# Mutating a minibinder against a Lactiplantibacillus helix-turn-helix protein

A tyrosine, part aromatic ring and part hydrogen-bond donor, sits on a helix at the binding site of our target, a helix-turn-helix domain-containing protein from Lactiplantibacillus. It shares that site with a second tyrosine and several lysines and arginines.

The target sequence: MAVVLPVKNSDEIRELISLKGETVRSFSRKNGISYGYLSQILNGRKPSPKIAKKISDGVERPIDSLFLFSKVAKSNTKSKEATK

The starting design, an 84-residue minibinder: SLSEKELEKKIKKLKKKIEKFSKRTIEALEKLGLDTENAKPNFNFPPDMSLKEKLKDLELFFEHLQSYASSPLSPSIFESILNQ

A model of the two together, with the target as the first chain:
Amino acid sequence: MAVVLPVKNSDEIRELISLKGETVRSFSRKNGISYGYLSQILNGRKPSPKIAKKISDGVERPIDSLFLFSKVAKSNTKSKEATK
Amino acid sequence: SLSEKELEKKIKKLKKKIEKFSKRTIEALEKLGLDTENAKPNFNFPPDMSLKEKLKDLELFFEHLQSYASSPLSPSIFESILNQ
């Protein structure tokens, strides 16, 4: 099952970073995240799971409070019971 | 006290490594029908970013790319994080 993790609200993450006394740039350096990649994530690019964890650890919030995920139907090996 | 010339050489060399590795990773992901977004590099740096900062940023992205390419079928890493 594939899980997609876009940010819920990039302004919230920017605010959390600011509350720690950092900019997006200094936060990326402190937490070992490429700035260009982080900037794109904050603009709506889907993060990799590792980077999503680094962001959540860095702002000290649960990962599921910061990122959306969507459930992907994991099974469609239907026997052709064809609902239309 | 690293020279600008030395930093520029390291940046150029690392960009080439990233481009080569990313291309191979994207091709492998496409053959498996997987999303390629997290293997794509972005070299658009803020104009005021120093050469030392640029080099460190590229090193962080290359590290991500190598880790991602080693386990392109491991979306379950993220699920394991959620199941804690």

All structures and binding outcomes here were computed, not measured. Each step mutated the best design so far, called the parent, and was compared with it. Mutations always refer to the binder.

Step 1. E53Q replaced a glutamate in the binder's second helix that formed salt bridges with target R25 and R29. The variant underperformed in silico, so the start remained the parent. It could not be placed reliably on the target. Glutamine keeps glutamate's shape but not its charge, so the attraction to those arginines probably mattered here.

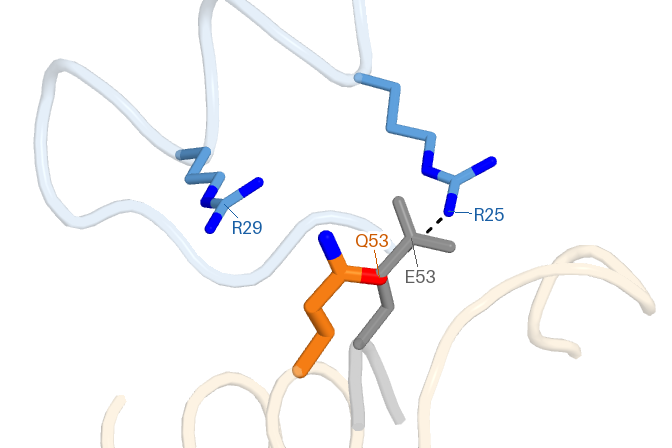
E53Q beside target R25 and R29, with the old side chain in gray, the new one in orange and target residues in blue. Dashes in these pictures mark polar contacts in a single prediction; the text goes by what most predictions agree on, which may be fewer bonds.

Step 2. Farther along that helix, S67D changed a serine that hydrogen-bonded to target K50. This was predicted to be very helpful, and the variant became the parent. D67 lay against K50 and formed a salt bridge, likely a firmer anchor than a neutral hydroxyl. The binder also shifted, gaining hydrogen bonds to the backbone of target S34 and G36 while losing salt bridges to R29 and R45.

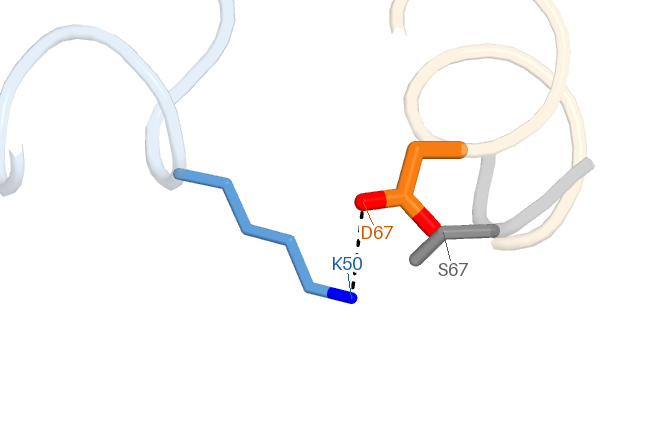
S67D with target K50.

Step 3. D57H altered a second-helix aspartate that rested on target S34 and Y35, hydrogen-bonding to S34 and the backbone of Y35 and G36. It underperformed badly in silico and was dropped. No dependable bound structure emerged. A small carboxylate suits the exposed backbone NH groups at the start of a helix, and a bulky histidine ring presumably could not substitute.

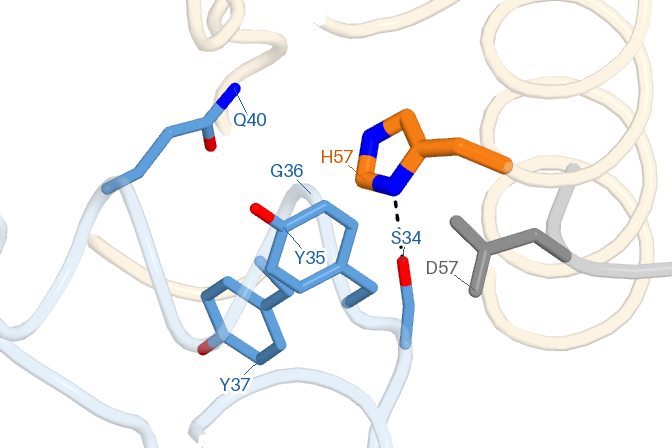
D57H with target S34, Y35, G36, Y37 and Q40.

Step 4. D57Q changed the same aspartate, while P72D replaced a loop proline that only grazed target A2. Together they were predicted to be very harmful, and neither was kept. The binder's placement was again uncertain. Losing D57's hydrogen bonds was a plausible cause, but the two effects could not be separated.

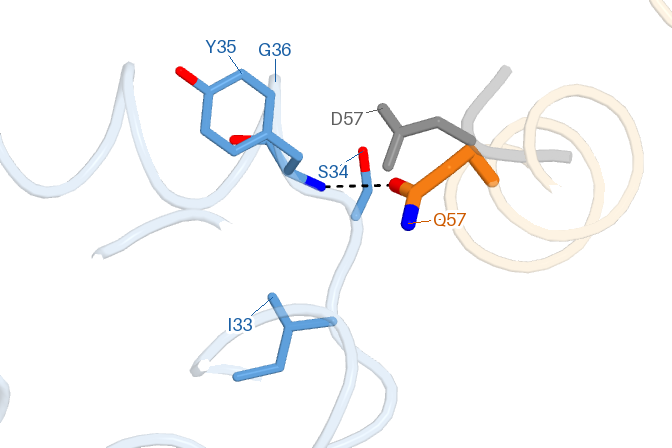
D57Q with target I33, S34, Y35 and G36.

Step 5. H64M swapped out a second-helix histidine that nestled among target I33, S34, Y37 and I51 and hydrogen-bonded to the S34 backbone. The parent far outperformed this variant in silico. Methionine touched the same residues but lacked that bond, and the shifted binder also lost D57's bond to target G36. Filling the space was apparently not enough.

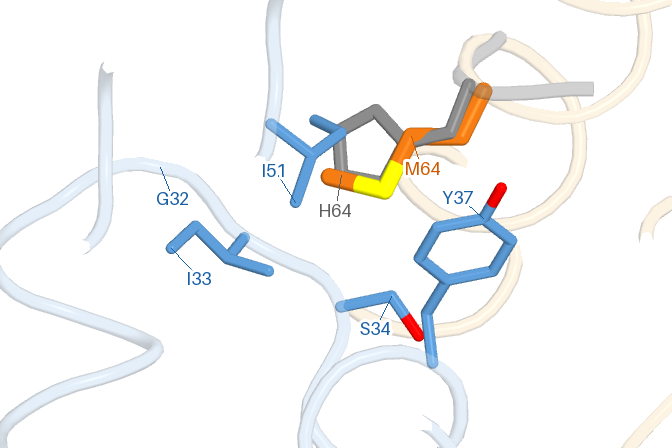
H64M with target G32, I33, S34, Y37 and I51.

Step 6. In the binder's long loop, N42V replaced an asparagine that leaned on target Q40. The mutation was predicted to be helpful and was carried forward. Valine reached target G36 and Y37 as well as Q40, so its compact, branched side chain may have fitted this surface more snugly. As the binder moved, its D35 also gained a salt bridge to target K46.

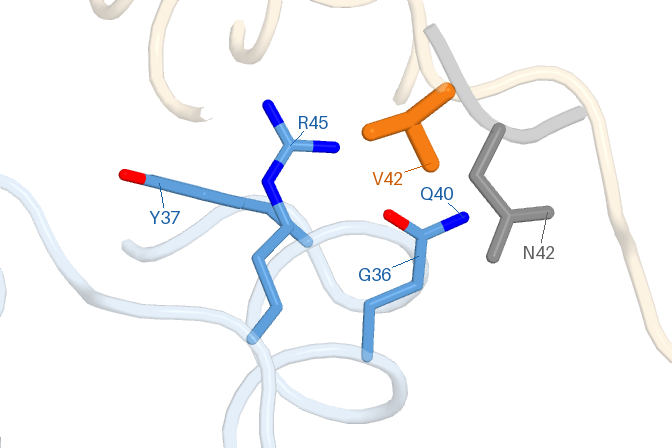
N42V with target G36, Y37, Q40 and R45.

Step 7. V42N reverted that valine, which touched target G36, Y37 and Q40, and L65E replaced a second-helix leucine with no lasting target contact. The pair outperformed the parent in silico and took its place. E65 formed a salt bridge with target R45, and N42's backbone hydrogen-bonded to target Q40. The binder resettled, bringing its L29 and L34 onto target V3 and bonding its D35 backbone to target K46. Only L65E distinguished this design from that of step 2, so the new charge pair probably drove the gain.

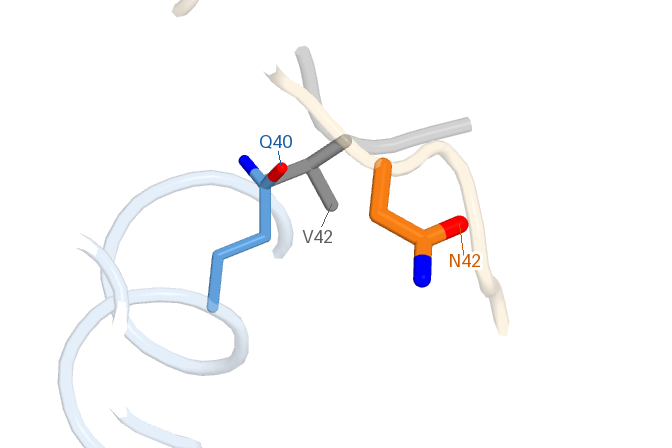
V42N with target Q40, the old binder overlaid on the new pose.

Step 8. N42G removed the side chain of the restored asparagine, whose backbone bonded to target Q40. This was predicted to be very harmful, and N42 stayed. Glycine made no consistent contact, and the binder lost its new packing on target V3 and the backbone bond from its D35. Glycine's flexibility may have loosened the loop.

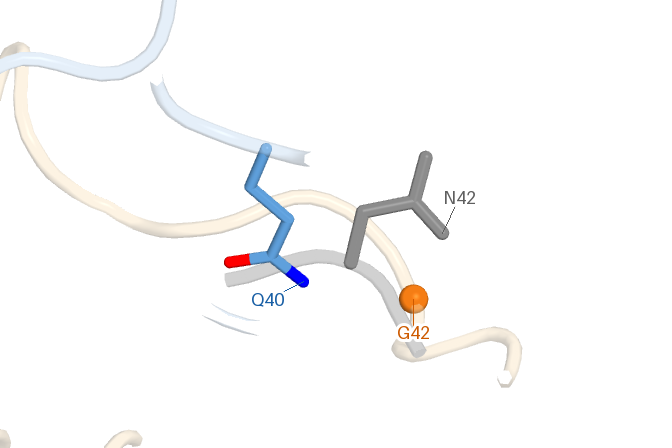
N42G with target Q40.

Step 9. D57T put threonine in place of the aspartate bonded to target S34, Y35 and G36. In silico it underperformed the parent by a wide margin. No trustworthy pose was found. Like histidine and glutamine, threonine lacks a carboxylate, which suggested that small size and polarity could not do this job alone.

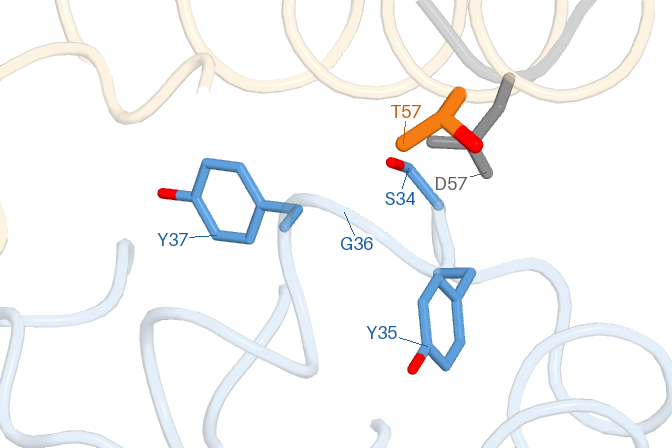
D57T overlaid on the earlier design's pose, with target S34, Y35, G36 and Y37.

Step 10. N42L exchanged the loop asparagine beside target Q40 for leucine. The mutation was predicted to be harmful and was set aside. Leucine kept the backbone bond to Q40, but the binder shifted, gaining contacts at target R25 and Y35 while losing the V3 packing and its D35 backbone bond. Given the valine and glycine results, this position may favor a compact side chain that steadies the loop.

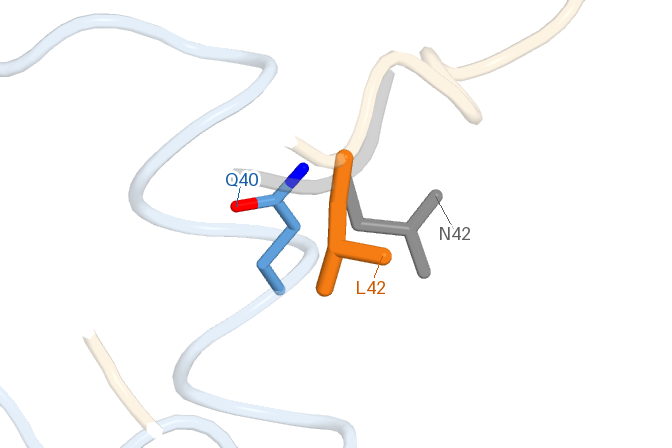
N42L with target Q40, the old binder overlaid on the new pose.

Step 11. Y68R replaced a second-helix tyrosine lying across target P47, S48 and P49. The variant underperformed the parent in silico. Arginine still touched S48 and hydrogen-bonded to the target's K46 backbone, but it left both prolines and sat close to R45. Lost ring packing and charge repulsion likely outweighed the new bond.

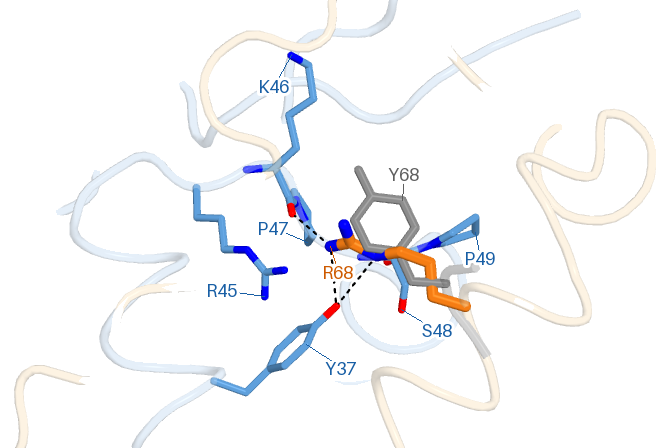
Y68R with target Y37 and R45 through P49.

Step 12. N38D added a charge at a loop asparagine that shared a backbone-to-backbone hydrogen bond with target K46. It was predicted to be harmful, so the parent stood. The aspartate lay against target R45 and K46 and formed a salt bridge with the lysine, but the backbone pairing disappeared. A bridge to a flexible side chain may have held the loop less precisely.

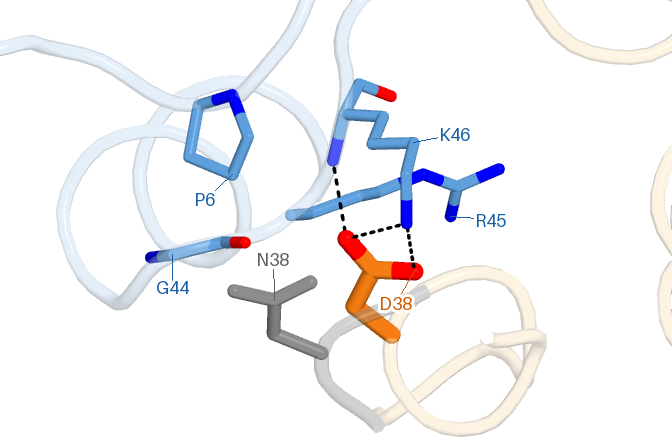
N38D with target P6, G44, R45 and K46.

Step 13. In the third helix, I81V trimmed an isoleucine that rested against target F69. The change was predicted to be harmless, but offered no advantage and was not kept. Valine still touched F69 and also met target K71, so the missing carbon seemed dispensable.

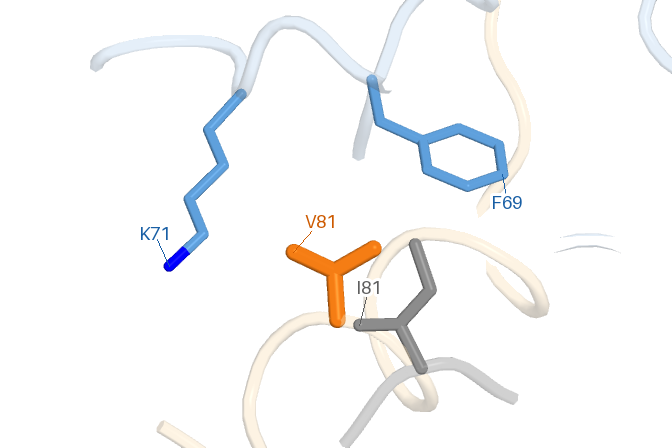
I81V with target F69 and K71.

Step 14. E65Y replaced the glutamate paired with target R45, and Y68Q the tyrosine covering target P47 through P49. This double mutant underperformed severely in silico and was discarded. Y65 only brushed R45, while Q68 hydrogen-bonded to target Y37, R45 and the K46 backbone but missed the prolines. The binder also slipped off target V3. The lost salt bridge and ring packing could both have contributed, though neither mutation was tested alone.

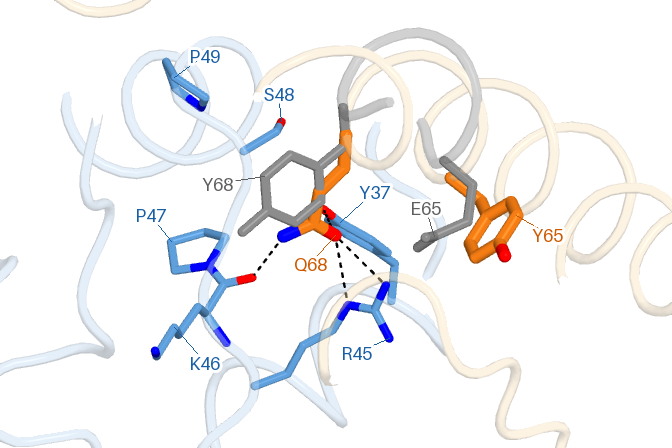
E65Y and Y68Q with target Y37 and R45 through P49.

Step 15. F61Y added a hydroxyl to a second-helix phenylalanine seated on target G36, Y37 and Q40. It was predicted to be very harmful, and F61 was retained. Tyrosine kept that packing and hydrogen-bonded to target Q40 and R45, but the binder lost its L29 and L34 contacts with target V3 and the backbone pairing at N38. Accommodating the hydroxyl may have disturbed the wider fit.

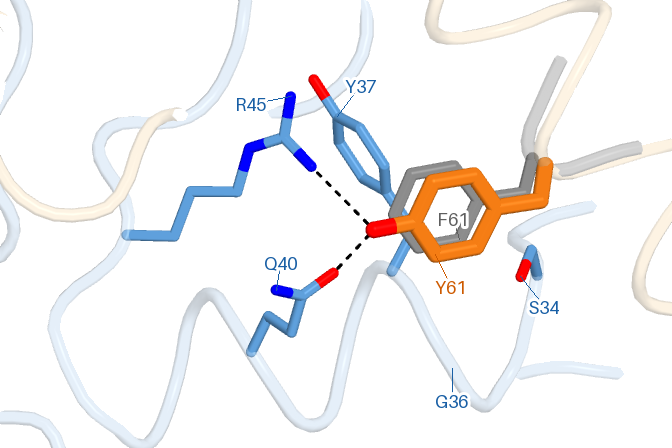
F61Y with target S34, G36, Y37, Q40 and R45.

Step 16. D48N neutralized a loop aspartate that formed a salt bridge with target R25. In silico the variant performed about level with the parent, which was kept. N48 had no stable partner, but binder E53 picked up a bridge to R25, perhaps making up for the loss.

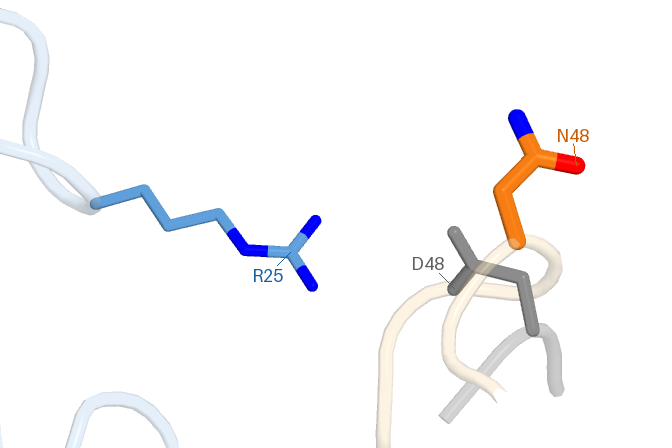
D48N with target R25.

The best design overall came from step 7. It differed from the start by L65E and S67D, far outperformed it in silico, and had a confidently predicted interface.

Its sequence: SLSEKELEKKIKKLKKKIEKFSKRTIEALEKLGLDTENAKPNFNFPPDMSLKEKLKDLELFFEHEQDYASSPLSPSIFESILNQ

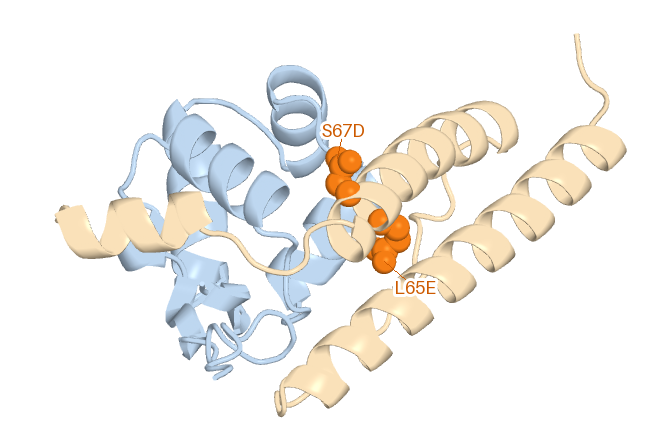
The final complex, with the target in pale blue, the binder in pale orange and the side chains that differ from the start as orange spheres.

For this target, the predictions favor a binder whose second helix carries well-placed acids: D57 against target S34 and the Y35 and G36 backbone, E65 facing R45, and D67 facing K50. Among these they favor rings, with F61 on target G36, Y37 and Q40, H64 both packing and bonding to the S34 backbone, and Y68 over P47 through P49. In the loop, they favor N38 with its backbone pairing and a compact residue at 42, either asparagine or valine, though valine was tested only before E65 arrived. Nonpolar contact from binder L29 and L34 to target V3 accompanied the best design, and an acid within reach of target R25 appears worth keeping. D48N and I81V were tolerated.

The predictions argue against replacing D57, neutralizing E53, putting glycine or leucine at 42, adding a hydroxyl at 61, or bringing a positive charge near target R45. New hydrogen bonds and salt bridges were generally a poor trade when they cost existing ring packing or backbone pairing.